Student: The target is a DinB family protein from Ignavibacteria.

Target sequence: MTRSENLVNFRRGFEKLRVALHNFTKQSFDFKPAPDKWSIREIILHLADSEAVGYTRCRKIIAEPATNINSYDQDIWAEELKYKDQDIDYALELFAQLRLSTFKLLEKIPEEKWSNYMIHPERGKITLDEWLAIYSNHVDVHINQMNRNFIEWQNTKSKTN

Starting binder: SMEEILEKFLEYLEERGGNHANSKPEMRIFAKEFLEENGVEDPSDETIDDLTDEIMIKMFKKF

A model of the two together, with the target as the first chain:
Amino acid sequence: MTRSENLVNFRRGFEKLRVALHNFTKQSFDFKPAPDKWSIREIILHLADSEAVGYTRCRKIIAEPATNINSYDQDIWAEELKYKDQDIDYALELFAQLRLSTFKLLEKIPEEKWSNYMIHPERGKITLDEWLAIYSNHVDVHINQMNRNFIEWQNTKSKTN
Amino acid sequence: SMEEILEKFLEYLEERGGNHANSKPEMRIFAKEFLEENGVEDPSDETIDDLTDEIMIKMFKKF
């Protein structure tokens, strides 16, 4: 996909998330498809925290290129930060503002900055274009994950009745 | 099982350098090729997308 296509998809991510969430009943938000799989609540909290990590990484690529970043463990964060107990509305508001702020910054970035990179401990160099490709798809992957969780929850209702 | 399929797909990716793919469109190409090589003739877009999403979730756990 081109940079322009990724920017459009990135910009539209929050609205797609809002629309997708209207499909889920409140009773489905805390259902876990398996003990080692996230609920819809946990996926939403992950989206907010991942957006915050991406926010910082994007700015570091632009302002302080060619530097090392740390990885993080998404499952440890979900457990230790108690995502199952957190407020979804607060997470959505945080995601929306972080994404809007980053998009406004990217609109103004001159061409020569797009080859700037950060160094990930496992993946090596990640350019700004690659950062955008990763984060532009992130909501789509998790919307599909949430849809599959909801279908599984509906199936448990059919089987118990 | 999906878990067994994902482990085989990870091995496939490592053999072909696809474990460094950063985008869904790029990973989707590997997913389609993997399914075809493992006996799924003419896999549906839904099947390809499901495998792609699951491998990306798995690969980015410690991103």

Tutor: All structures and outcomes here are a model's predictions, plausible but never measured.

Student: The binder's Asp50 forms a salt bridge with the target's Arg148. What is the expected binding outcome of D50G?

Tutor: Probably unchanged binding, so the starting design remains the running best. Glycine makes no lasting target contact. The bridge may be dispensable because the binder's Asp53 and Glu54 also pair with Arg148.

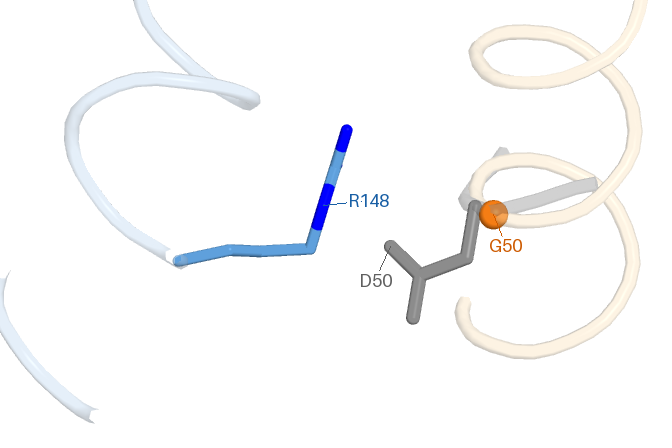
D50G near the target's Arg148, with the old side chain gray, the new one orange and target residues blue. In every panel, a dashed line is a polar contact in that particular model; the description keeps to bonds found in a majority of the models.

Student: The binder's Phe63 nestles among the target's His120, Arg123, Ile126, Ile134 and Tyr135, and its backbone hydrogen-bonds to Arg57 and His120. True or false: with F63L, predicted binding falls below the running best.

Tutor: False; it is predicted to bind about as well, and is not kept. Leucine retains the backbone bonds and touches Arg123 and Ile134. New contacts elsewhere, including binder Met56 against target Val141, may offset the smaller side chain.

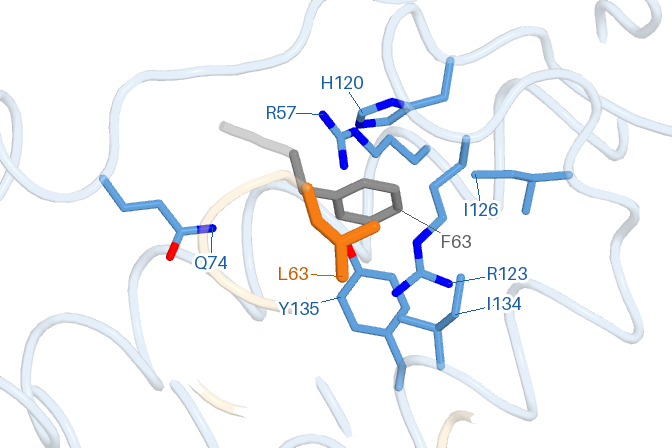
F63L among target residues including His120, Arg123, Ile134 and Tyr135.

Student: The binder's Asn22 hydrogen-bonds to the target's Arg123 and touches Ile134, while its Ile57 rests against the target's Val141 and Gln145. Is N22H + I57E an upgrade or a downgrade?

Tutor: A large predicted downgrade, with no reliable binding pose. Putting a charge against hydrophobic Val141 could be costly, but the mutations' effects cannot be separated.

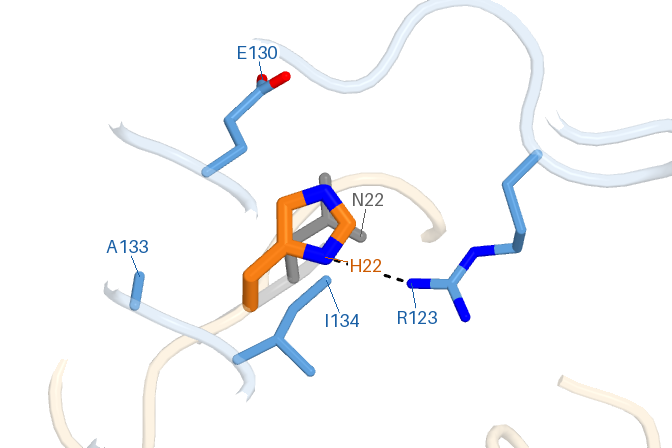
N22H near the target's Arg123, Glu130, Ala133 and Ile134.

Student: What is expected of I57R + F60M? Besides Ile57, this replaces the binder's Phe60, which lies against the target's Arg123 and Ile134 and bonds to Gln74 through its backbone.

Tutor: Probably greatly diminished binding. Again the model cannot place the binder with confidence. Another charge at binder position 57, the loss of the aromatic ring, or both could be responsible.

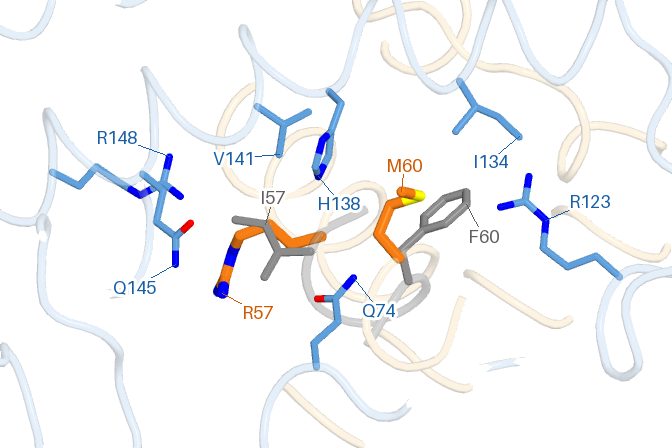
I57R + F60M near the target's Gln74, Ile134, Val141 and Gln145.

Student: N22K + F63V replaces the binder's asparagine beside target Arg123 and the ring in the His120 pocket. True or false: predicted binding weakens.

Tutor: True, it is expected to bind less well. The pose moves, Lys22 only grazes the target's Asn137, and Val63 keeps just the Ile134 contact, losing its backbone bonds. Valine may be too short for the pocket, though lysine could share the blame.

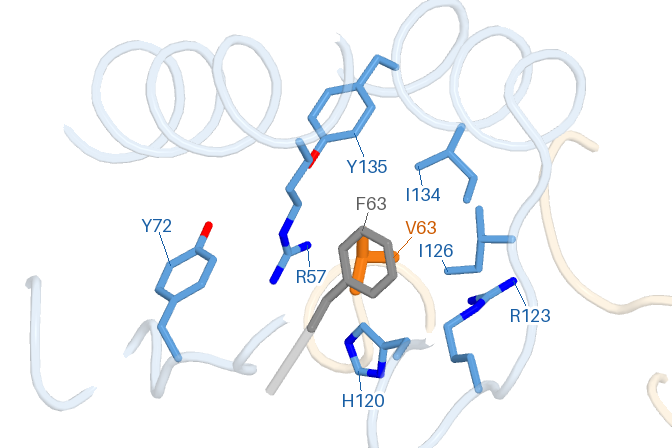
F63V near the target's Arg57, His120, Arg123 and Ile134.

Student: F60L + F63Y changes both binder rings that touch the target's Arg123 and Ile134. Upgrade or downgrade?

Tutor: A steep predicted downgrade, leaving no trustworthy pose. A smaller side chain at 60 and an added hydroxyl at 63 may together spoil the fit.

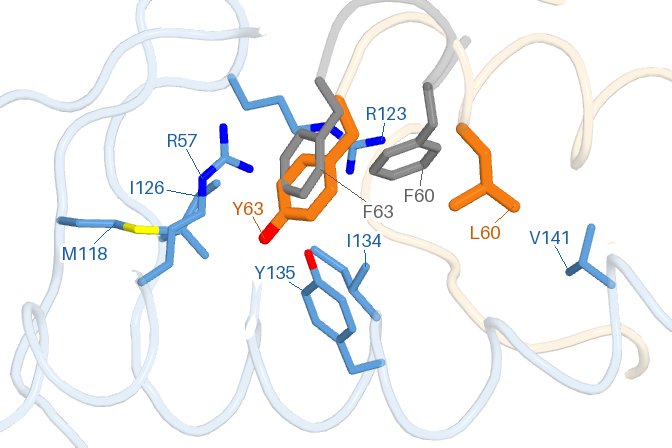
F60L + F63Y near the target's Arg123, Ile126, Ile134 and Tyr135.

Student: The binder's His20, in a loop, only brushes the target's Arg123. What is the expected outcome of H20L?

Tutor: Probably improved binding, and this becomes the running best. Leu20 settles against the target's Arg123 and Ile134, and its backbone hydrogen-bonds to Asn137. The binder's Asn22 also bonds to Asn137, leaving Arg123 and Ile134. Leucine likely suits the nonpolar surface formed by isoleucine and the arginine's stem.

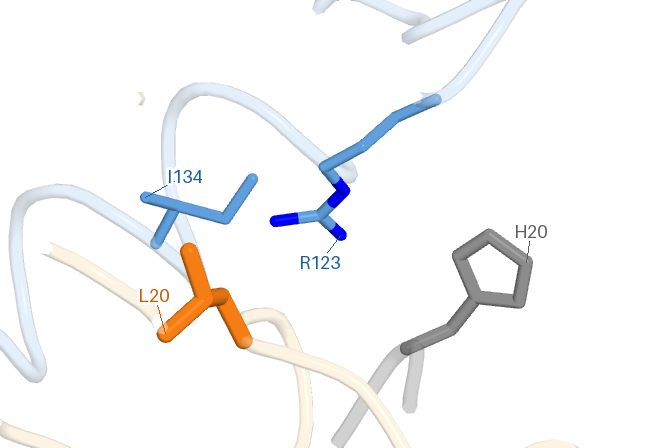
H20L beside the target's Arg123 and Ile134, with the old binder laid onto the new pose.

Student: The binder's Phe60 now touches the target's Ile134 and His138, and its Lys62 forms a salt bridge with Asp73. True or false: with F60P + K62E, predicted binding falls behind.

Tutor: True, far behind, and no dependable pose emerges. Proline can disrupt the helix holding position 60, and glutamate could repel Asp73. Either might be enough.

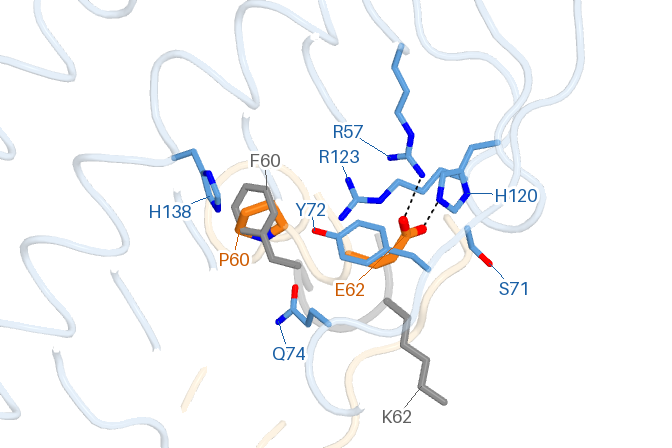
F60P + K62E near the target's Arg57, Gln74, His120 and His138.

Student: Is F60W + F63L an upgrade or a downgrade? It enlarges the binder's ring beside target Ile134 and His138 and removes the one in the His120 pocket.

Tutor: A predicted downgrade. Trp60 additionally reaches the target's Tyr135, but Leu63 keeps only its backbone bonds, and binder Leu20 loses Arg123. Tryptophan may crowd its neighbors, although F63L was tolerated alone only before H20L, so the blame is uncertain.

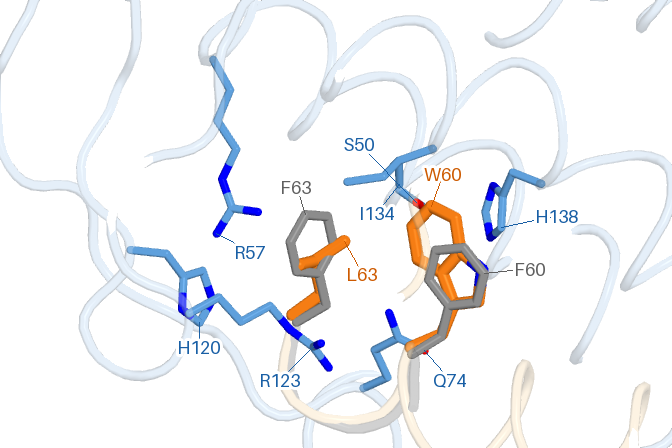
F60W + F63L near the target's Arg57, His120, Ile134 and His138.

Student: What is expected of F63Y alone, in that pocket lined by the target's His120, Ile126 and Tyr135?

Tutor: Probably diminished binding. Tyrosine makes the same contacts as phenylalanine, so these do not explain the loss. Perhaps its hydroxyl is buried without a good partner.

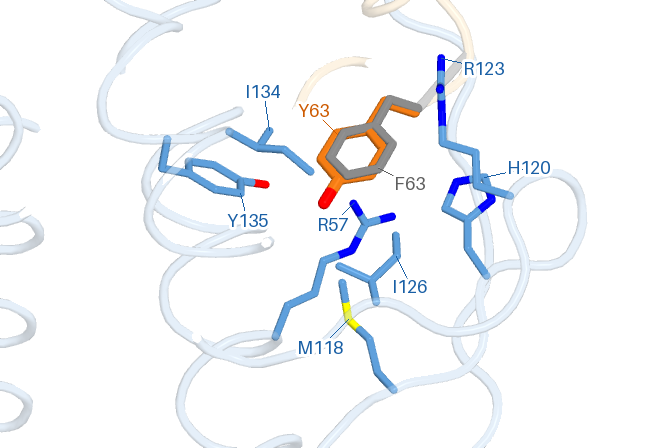
F63Y among the target's Met118, His120, Ile126 and Tyr135.

Student: The backbone of binder Asn22 bonds to target Asn137, and binder Ile57 now touches only target Gln145. True or false: with N22T + I57L, predicted binding drops.

Tutor: False; it is predicted to bind better, and the running best now carries both mutations alongside H20L. Thr22 preserves the backbone bond, while Leu57 reaches the target's Val141 as well as Gln145. Leucine's shape may fit this patch better, but neither mutation is tested alone.

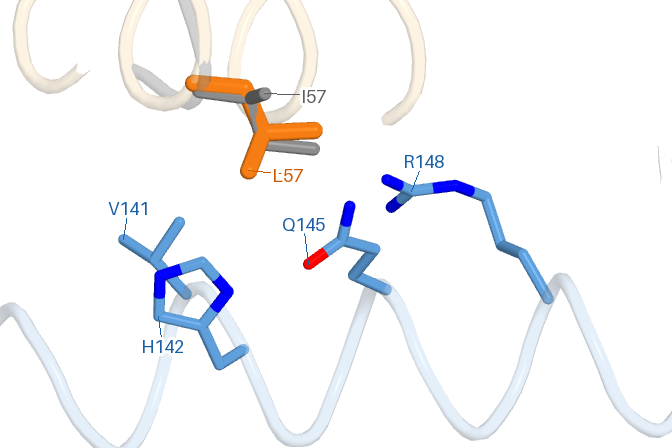
I57L beside the target's Val141, His142, Gln145 and Arg148.

Student: T22H + K62D alters the binder residues bonded to the target's Asn137 and Asp73, respectively. Upgrade or downgrade?

Tutor: A predicted downgrade. His22 retains the backbone bond. Asp62 trades Asp73 for a salt bridge to the target's Arg57, hydrogen bonds to Tyr72 and His120, and contact with Ser71. However, binder Lys61 loses its backbone bond to target Gln74 and its bridge to Asp75, which may outweigh those gains.

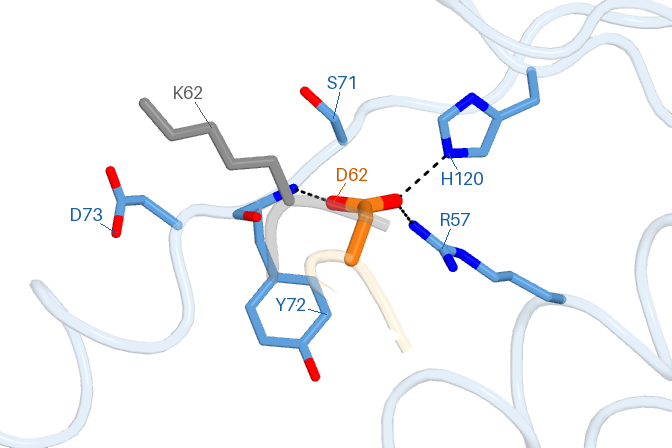
K62D near the target's Arg57, Ser71, Tyr72, Asp73 and His120.

Student: The binder's Ile29, in its second helix, has no stable target contact. What is the expected outcome of I29E?

Tutor: Probably unchanged binding, so the running best stands. Glutamate also stays clear of the target, which likely explains why the charge is tolerated.

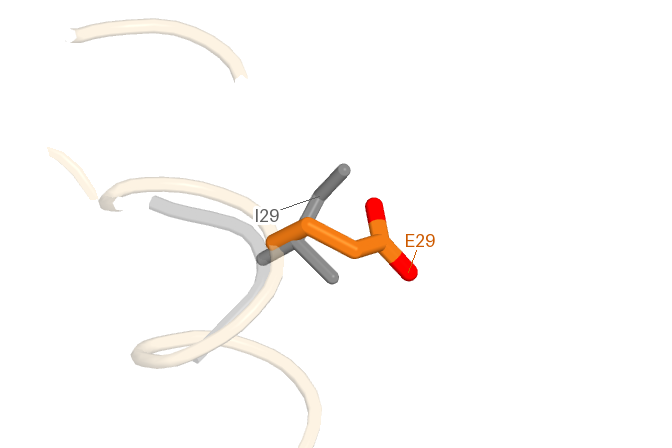
I29E, with no target residue close enough to draw.

Student: The binder's Ala21 touches the target's Glu130, and its Ser23 touches Met1. True or false: A21V + S23I lowers predicted binding.

Tutor: True, it is expected to bind less well. Val21 contacts the target's Ala133 and Ile134 instead, while Ile23 stays against Met1. The added bulk may sit awkwardly in this loop.

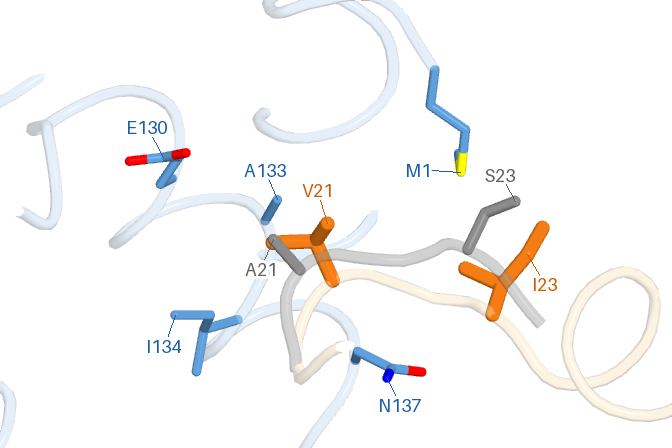
A21V + S23I near the target's Met1, Glu130, Ala133 and Ile134.

Student: And S23I alone, beside the target's Met1: upgrade or downgrade?

Tutor: Neither; a predicted sideways move, and not kept. Ile23 still touches Met1. That points to valine at binder position 21, alone or in combination, as the previous candidate's problem.

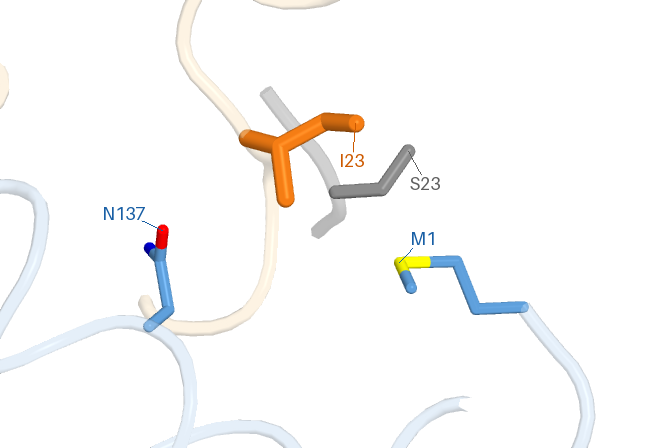
S23I near the target's Met1 and Asn137.

Student: What is expected of L6V + K62D? The binder's Leu6 has no lasting target contact, and its Lys62 pairs with target Asp73.

Tutor: Probably greatly diminished binding. Val6 stays off the interface. Asp62 again turns to the target's Arg57, and binder Lys61 again loses its backbone bond to Gln74. Valine might also weaken the binder's first helix, though the contacts cannot show that.

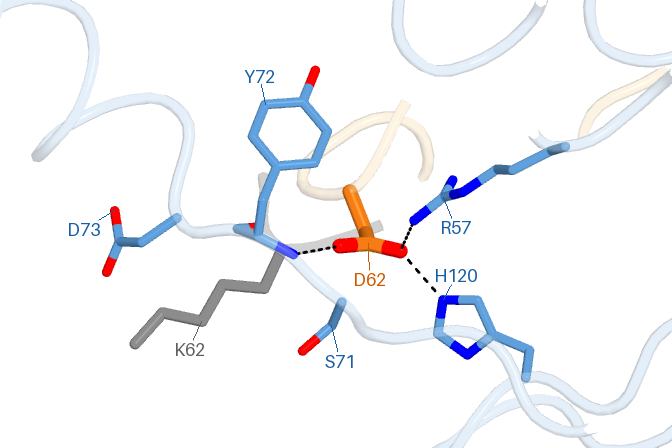
K62D, from L6V + K62D, near the target's Arg57, Asp73 and His120.

Student: The binder's Tyr12 likewise makes no steady target contact. True or false: Y12W + K62D, again replacing Asp73's partner, reduces predicted binding.

Tutor: True, and by a wide margin. Trp12 remains away from the target, Asp62 makes the same switch, and the Gln74 bond disappears again. Every K62D candidate fares worse, which casts suspicion on aspartate despite its extra contacts, although it never appears alone.

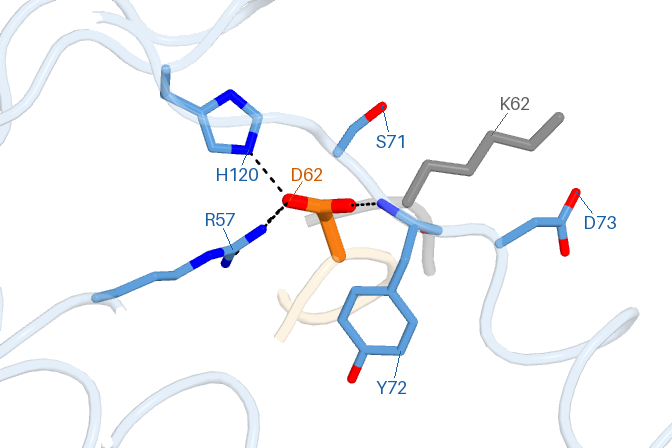
K62D, from Y12W + K62D, near the target's Arg57, Tyr72 and Asp73.

Student: The binder's Met56 leans on the target's Val141, and its Lys61 holds Gln74 and Asp75. Is M56F + K61R an upgrade or a downgrade?

Tutor: Neither; predicted binding is about level, and the running best stays. Phe56 and Arg61 keep those contacts, probably because they preserve hydrophobic character and positive charge. The binder's Leu20 and Thr22 lose their backbone bonds to target Asn137, with no evident net cost.

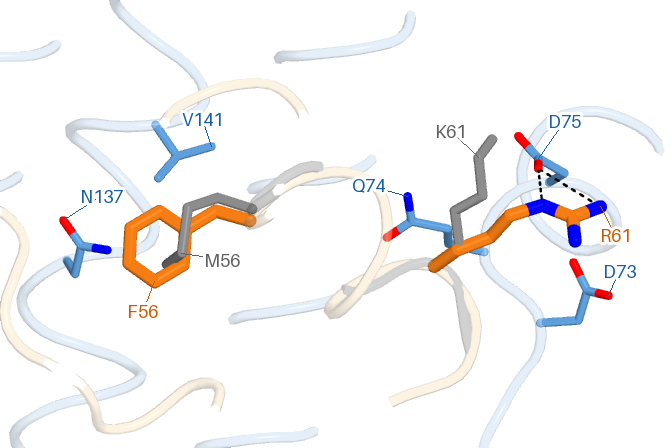
M56F + K61R near the target's Gln74, Asp75, Asn137 and Val141.

Student: Which design is best overall?

Tutor: The one carrying H20L + N22T + I57L, which has a confidently modelled interface and is predicted to bind far better than the start.

Its sequence: SMEEILEKFLEYLEERGGNLATSKPEMRIFAKEFLEENGVEDPSDETIDDLTDEIMLKMFKKF

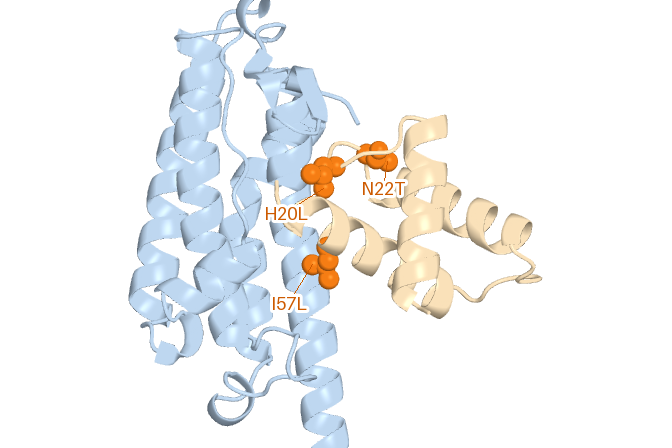
The final complex, with the target pale blue, the binder pale orange and side chains that differ from the start as orange spheres.

Student: What does this target want from a binder?

Tutor: The predictions favor hydrophobic side chains around the target's Ile134: leucine at binder position 20 and phenylalanine at 60 and 63. Along the target's Val141, they favor leucine at 57, which arrived together with threonine at 22, and accept methionine or phenylalanine at 56.

Charge complements that core. The favored design pairs binder Asp53 with target Arg148, a positive residue at 61 with Asp75, and Lys62 with Asp73. It also keeps backbone bonds from position 61 to the target's Gln74, and from 63 to its Arg57 and His120. Binder positions 23, 29 and 50 tolerate the changes tried.

The predictions disfavor tyrosine at 63 and probably valine at 21. Candidates with a charge at 57, an acid at 62, valine at 63 or any tested replacement of Phe60 also fare worse, though each carries a second mutation.